The surface this binder covers is mostly a stretch of β-strands, where hydrophobic side chains mix with small polar ones, bordered by helices and loops rich in charged residues. It belongs to a putative nickel-responsive regulator from bacteria.

The target sequence is: MSEVLRFGVSIESDLLESFDQLVARQGYATRSESLRDLIRDALVRSRLEGQDVAGEVLGTLTLVYDHHAHELMDQMAELQHQHHGLVVSVLHVHINHDDCMEVIVLRGRTGEVRTLADGLLSLKGVKHGKLFVTLAARHITEHTASRRAHTHAHAAAPPTRLRRKAAGQSGRPKK

The starting design, a helical minibinder of 79 residues, is: GLKEEIEDTLFEMVDLWLEALEKIDENNRPFGEVAIAMVFASRRLRENPDDPEKLKEILKELKEAHQKLIEIVKEVKKQ

Co-folded model of the target and the binder:
Amino acid sequence: MSEVLRFGVSIESDLLESFDQLVARQGYATRSESLRDLIRDALVRSRLEGQDVAGEVLGTLTLVYDHHAHELMDQMAELQHQHHGLVVSVLHVHINHDDCMEVIVLRGRTGEVRTLADGLLSLKGVKHGKLFVTLAARHITEHTASRRAHTHAHAAAPPTRLRRKAAGQSGRPKK
Amino acid sequence: GLKEEIEDTLFEMVDLWLEALEKIDENNRPFGEVAIAMVFASRRLRENPDDPEKLKEILKELKEAHQKLIEIVKEVKKQ
């Protein structure tokens, strides 16, 4: 069990009141939970501003695109291969007849993660997308995930695919 | 079954995710962490489709992320 350390902070009453309102608006249960996330976010931003760090970051890139866009999947695969297996895992979802969503977990140095994400976001056929970057790879077992990341870069491992099973399991166009 | 419940939860989360994506600040750490949870839950389900103990772990972690996502979407709608 990780040790939790405590410390005190002197802070103006007006600033603390504003912080408490922010904590509530963002859905945090406690000041401590919010503060830890703010500290992590500041450390990530420091790395994004060009500071080289020894550890890796995780990125999550969401792409929404027209799955009828010809060549887009090949272009996505080519870019992913060009970046030496930064891709850890992919969730692919058929949203409807026209649109797919992919959520791509990336692992690597911040600059490499940003470069691949920007490349994918700029492809024609991508309607919307956004990259979030986090510190540390605590959500990936280092032994298994690292070996799979290298293998997948060379073997083009398939994404995990989800399909809706409700009243139109394959999605039927409304016309 | 546990597999269907995980998949159903994932689809509910996808709908919520898309609802919030355009409105969420890229600095919203909890939202980014939900994405990680979704992707790894789906991968772990594929890798462990018939292991009840693993499926229980997957579902528990996914439900926690699902609850966080619900709260995030509620806050976004207030804005």
């Amino acid at each position: 069990m990780s040790e939790v350390l405590r410390f005190g902070v002197s802070i103006e009453s007006d600033l603390l009141e504003s912080f408490d309102q922010l904590v509530a608006r963002q859905g945090y249960a406690t000041r401590s939970e919010s503060l830890r996330d703010l500290i992590r976010d500041a450390l990530v931003r420091s790395r994004l501003e060009g500071q080289d760090v020894a550890g890796e970051v995780l990125g999550t890139l969401t792409l929404v695109y027209d799955h009828h866009a010809h060549e887009l999947m090949d272009q996505m695969a080519e870019l992913q291969h060009q970046h030496h297996g930064l891709v850890v895992s992919v969730l692919h979802v058929h949203i409807n007849h026209d649109d797919c969503m992919e959520v791509i977990v990336l692992r690597g140095r911040t600059g490499e993660v940003r470069t691949l994400a920007d490349g994918l976001l700029s492809l024609k056929g991508v309607k919307h997308g956004k990259l979030f970057v986090t510190l540390a790879a605590r959500h990936i077992t280092e032994h298994t995930a690292s070996r799979r990341a290298h293998t997948h870069a060379h073997a083009a491992a398939p994404p995990t695919r989800l399909r809706r099973k409700a009243a139109g399991q394959s999605g039927r166009p409304k016309k | 079954g546990l597999k269907e419940e995980i998949e159903d939860t994932l689809f509910e989360m996808v709908d919520l995710w898309l609802e919030a994506l355009e409105k969420i600040d890229e600095n919203n750490r909890p939202f980014g962490e939900v994405a990680i949870a979704m992707v790894f839950a789906s991968r772990r389900l594929r890798e462990n489709p018939d292991d009840p103990e693993k499926l229980k772990e997957i579902l528990k972690e996914l439900k926690e992320a699902h609850q966080k996502l619900i709260e995030i979407v509620k806050e976004v709608k207030k804005q």

All structures and binding effects described here are computed, and however reasonable they look, none has been measured. At the start, the binder's first two helices and the loop between them lie against the target. Each step makes one or more substitutions in the binder and compares the result with the best design so far.

The first step, Val39Leu + Glu47Gln in helix 2, is predicted to destabilize the complex greatly. Val39 sits against target Ser89, Val90, Leu91, Val103 and Val105. Leucine loses Val103, and nearby binder residues Ala35 and Met38 lose their packing, suggesting that the longer side chain props the helix away. Gln47 also gives up the salt bridge to target Arg148, so either substitution could be responsible.

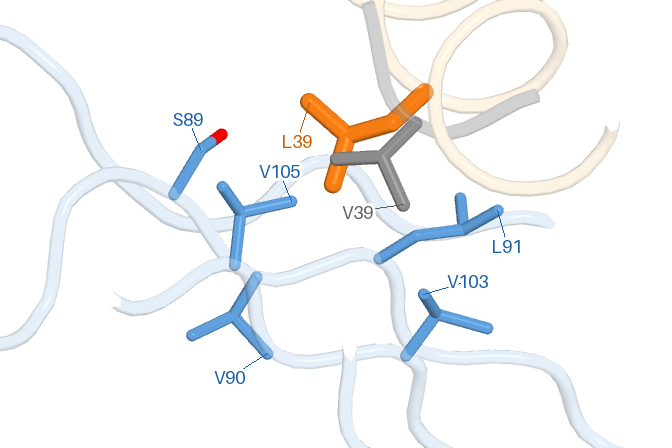
Val39Leu beside target Ser89, Leu91, Val103 and Val105, with the old side chain gray, the new one orange and target residues blue. Throughout, dashed lines are the polar contacts of just the one model drawn; the discussion ignores those that don't recur across predictions.

With Leu21Lys in helix 1, predicted affinity decreases. Leucine packs against target Thr62 and Lys130 and makes a backbone hydrogen bond to the latter. Lysine trades these for contact with target His128, and binder Trp17 loses its hydrogen bond to Thr62. A positive charge probably sits poorly beside Lys130.

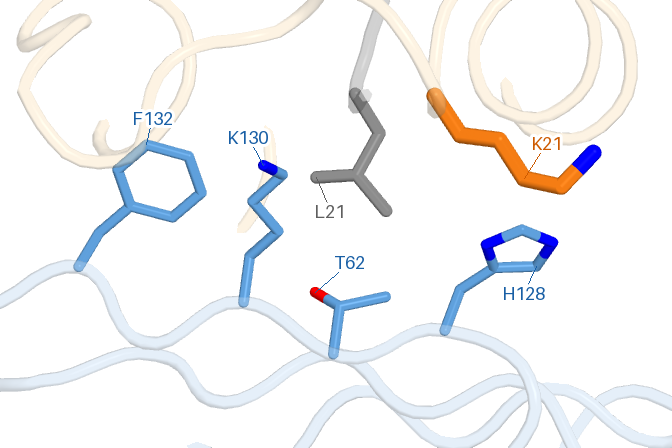
Leu21Lys with target Thr62, His128, Lys130 and Phe132.

Phe11Asn + Arg43Gln leaves the predicted affinity about the same. In helix 1, Phe11 rests on target Leu162, Arg163 and Arg164, a segment that asparagine only grazes. In helix 2, Gln43 swaps a hydrogen bond to the backbone of target Val88 for one to Ser89 and removes a positive charge near target Arg148. The effects may be small, or they may cancel.

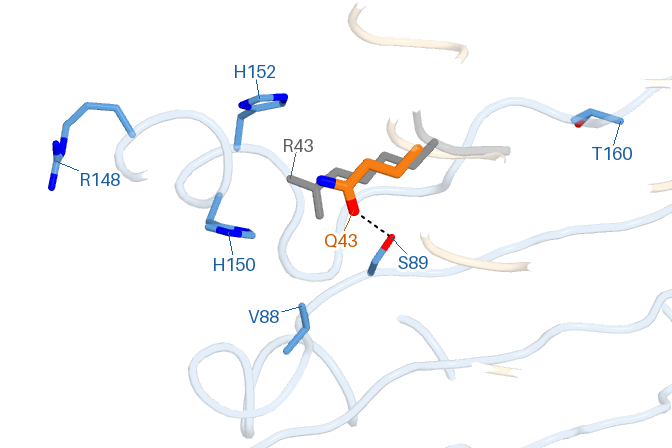
Arg43Gln with target Val88, Ser89 and Arg148.

Val39Gln + Arg43Glu brings a large predicted loss. Gln39 hydrogen-bonds to the backbone of target Ser89, Leu91 and Val103, and Glu43 forms a salt bridge with target Arg147. These bonds look attractive, but burying an amide among hydrophobic side chains means stripping away its water, a cost they may not repay. Binder Met38 also comes off Leu91.

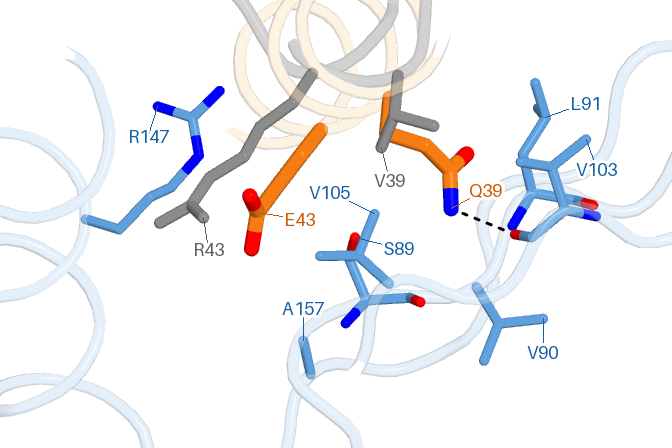
Val39Gln + Arg43Glu with target Ser89, Leu91, Val103 and Arg147.

The modelled interface deteriorates sharply with Val39Leu + Phe40Ser. This time leucine keeps the partners valine had, but the small, polar Ser40 cannot replace the phenylalanine ring against target Val88, Ser89 and Ile140. Lost hydrophobic packing is a plausible cause, though Val39Leu has now appeared in two poor variants and may contribute.

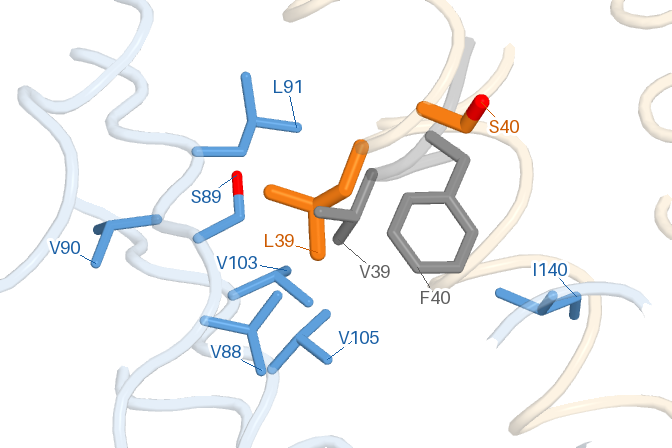
Val39Leu + Phe40Ser with target Val88, Ser89, Leu91, Val105 and Ile140.

Arg43Glu on its own has a neutral predicted effect. Glutamate gives up the bond to target Val88, hydrogen-bonds to Ser89 and pairs with Arg147. Since this charge reversal is tolerated, Val39Gln is the likely source of the loss when the two are combined.

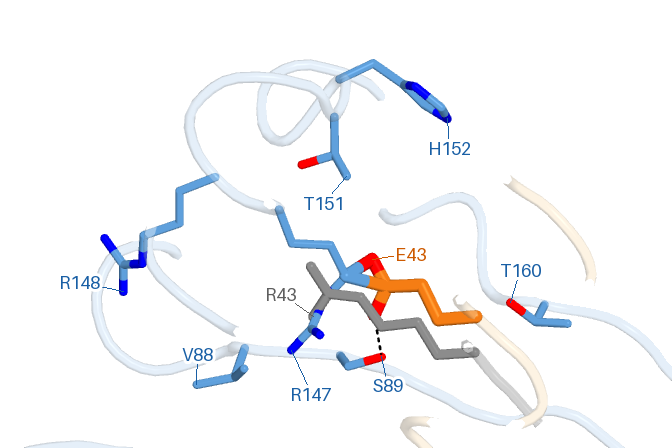
Arg43Glu with target Val88, Ser89, Arg147 and Arg148.

Asn27Arg + Phe31Tyr makes little predicted difference. In the binder's loop, Asn27 hydrogen-bonds to target Arg45, whereas arginine lies against target Leu48. Tyr31, in helix 2, keeps phenylalanine's packing on target Phe132, as might be expected when the aromatic ring is preserved.

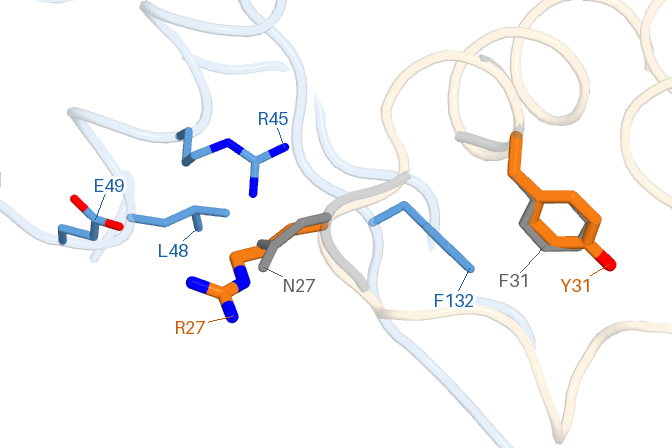
Asn27Arg + Phe31Tyr with target Arg45, Leu48 and Phe132, the old binder overlaid on the new pose.

Trp17His, in helix 1, is predicted to stabilize the complex. Both side chains hydrogen-bond to target Thr62. Elsewhere, binder Phe40 gains contact with target Val105, Met38 leaves target Leu91, and Arg43 no longer sits close to target Arg148. The smaller ring may let the helices settle more comfortably, but the contacts offer no clear explanation. This becomes the best design so far, and His17 is carried forward.

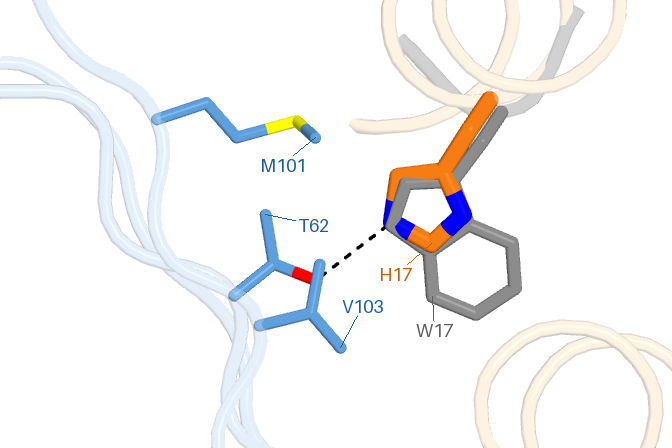
Trp17His with target Thr62, Met101 and Val103.

After Arg46Asn, in helix 2, the modelled interface is about as good as before. Arginine hydrogen-bonds to target Thr160 and the backbone of Pro159, while the shorter asparagine scarcely reaches Thr160. Those bonds appear to contribute little, perhaps because water can replace them.

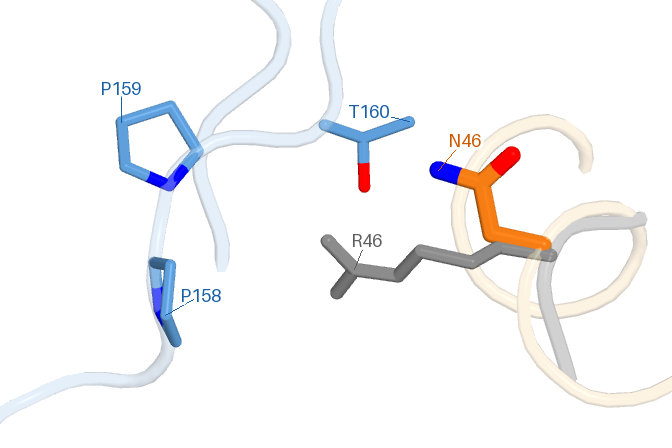
Arg46Asn with target Pro158, Pro159 and Thr160.

Arg29His, at the start of helix 2, yields neither a predicted gain nor a loss. In the best design so far, Arg29 forms a salt bridge with target Asp37. Histidine packs against target Phe132 instead, and the binder shifts, taking its Leu21 off that same residue. The salt bridge seems dispensable.

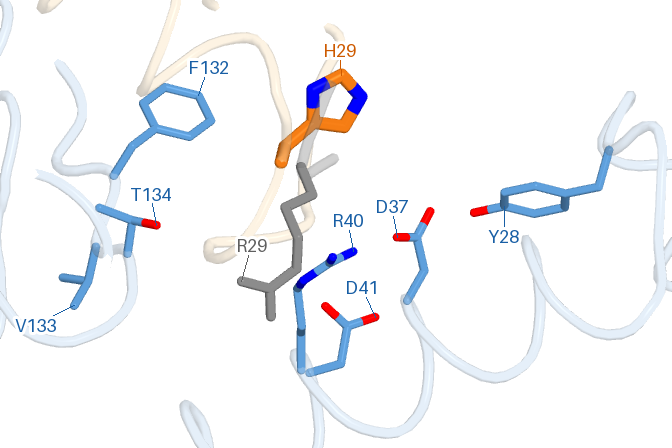
Arg29His with target Tyr28, Asp37 and Phe132.

With Pro30His + Arg46Ser, both in helix 2, predicted affinity holds steady. Position 30 exchanges packing on target Tyr28 for a hydrogen bond to target Asp37. Serine, like asparagine before it, loses the hydrogen bonds of Arg46 and only brushes target Thr160, again suggesting an undemanding position.

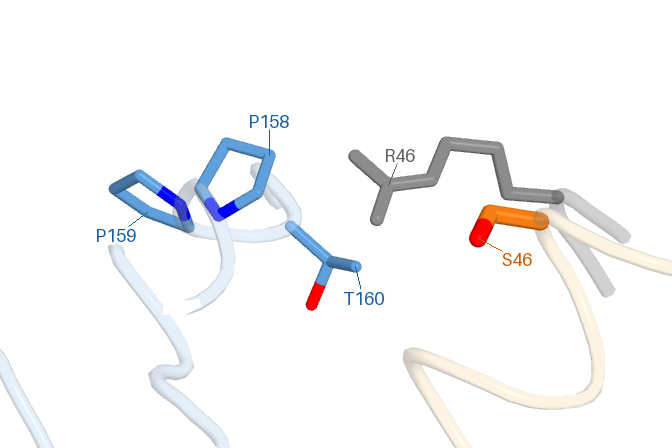
Arg46Ser with target Pro158, Pro159 and Thr160.

For Arg29Ile + Gly32Ile, the predicted effect is positive. Ile29 gives up the salt bridge but packs against target Tyr28, Asp37, Thr134 and Arg138. Gly32, lacking a side chain, makes only slight contact with target Thr60 and Phe132, whereas Ile32 lies on Phe132, Val133 and Thr134. Binder Glu33 also gains a salt bridge to Arg138. Filling unused space with hydrophobic side chains is a likely explanation, although the credit cannot be divided between the substitutions. Both join His17 in the best design so far.

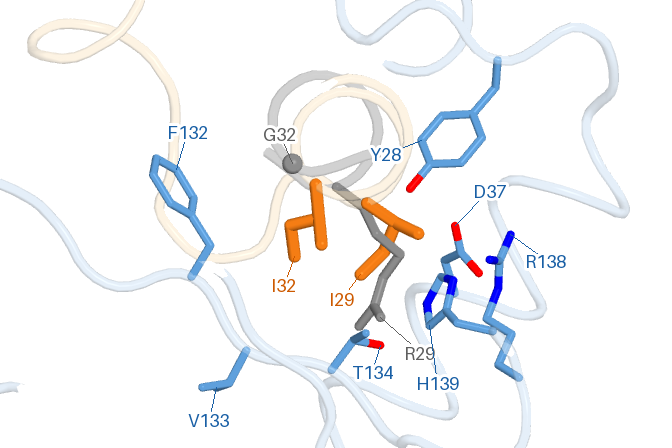
Arg29Ile + Gly32Ile with target Tyr28, Asp37, Phe132, Val133, Thr134 and Arg138.

Leu21Lys + Glu26Tyr is predicted to destabilize the complex severely. Beforehand, Leu21 packs on target Thr62, Lys130 and Phe132, while Glu26 in the loop only skims the strand from Lys130 to Val133. The variant cannot be placed reliably on the target, so its contacts are unknown. The result agrees with the earlier loss from Leu21Lys alone, but tyrosine may add to the damage.

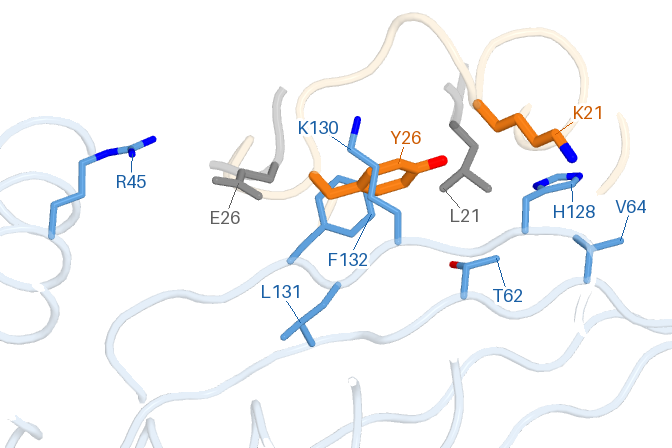
Leu21Lys + Glu26Tyr with target Thr62, Lys130 and Phe132, the variant overlaid on the earlier design's pose.

Phe11Gln has no appreciable predicted effect. Phenylalanine by now touches target Val93 as well as Leu162, Arg163 and Arg164, and glutamine retains only Leu162. Together with the asparagine variant, this suggests that the ring contributes less than its contacts imply.

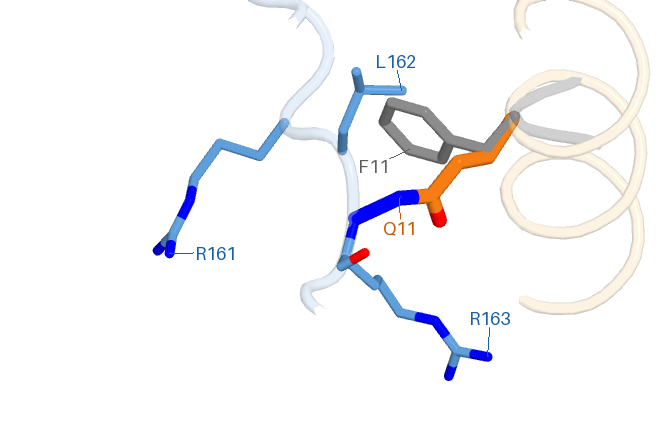
Phe11Gln with target Arg161, Leu162 and Arg163.

Leu21Ile + Lys68Leu leaves the modelled interface essentially level. Isoleucine preserves the packing on target Thr62, Lys130 and Phe132 and the backbone hydrogen bond to Lys130, consistent with a site that prefers a hydrophobic side chain but accepts different branching. Position 68, in helix 3, has no lasting contact with the target as either residue.

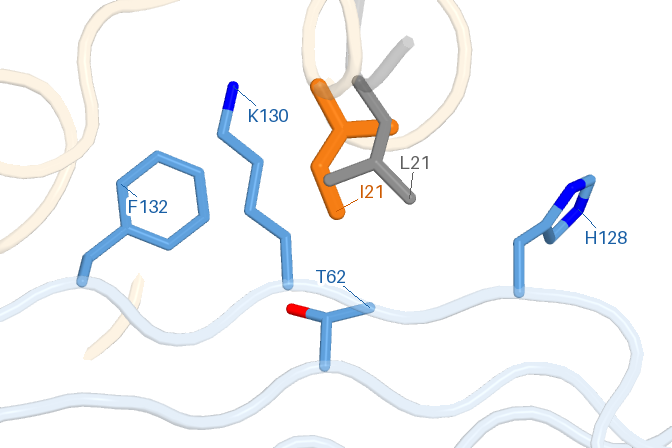
Leu21Ile with target Thr62, His128, Lys130 and Phe132.

The best design overall carries Trp17His + Arg29Ile + Gly32Ile. Its interface is modelled with confidence, and it shows a large predicted gain over the start.

Its sequence is: GLKEEIEDTLFEMVDLHLEALEKIDENNIPFIEVAIAMVFASRRLRENPDDPEKLKEILKELKEAHQKLIEIVKEVKKQ

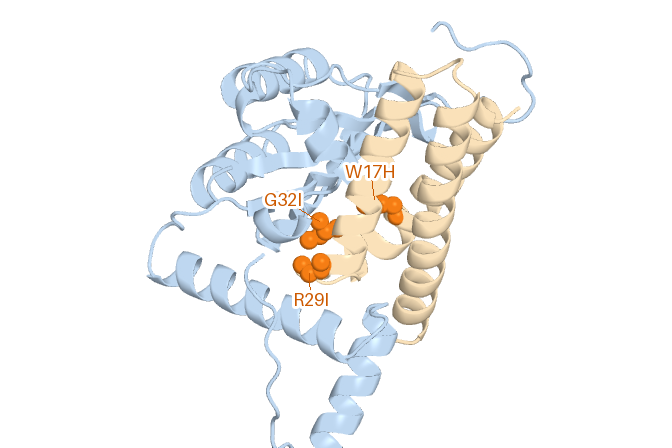
The whole final complex, with the target pale blue, the binder pale orange and the side chains that differ from the start as orange spheres.

For this target, the predictions favor close hydrophobic packing along the strands. Binder position 21 suits leucine or isoleucine against target Thr62, Lys130 and Phe132. Val39 against target Leu91, Val103 and Val105, and Phe40 against Val88 and Ser89, are best kept, since every variant changing them fares far worse in prediction, although none changes either alone. Isoleucines at binder positions 29 and 32 together extend the packing around target Thr134, and at position 17 histidine is favored over tryptophan as the hydrogen-bond partner of target Thr62.

Binder positions 11, 43 and 46 tolerate the polar replacements tried, and a new hydrogen bond or salt bridge does not by itself bring a predicted gain. The predictions argue against lysine at position 21 and, less directly, against a longer or polar side chain at 39 and a small polar one at 40.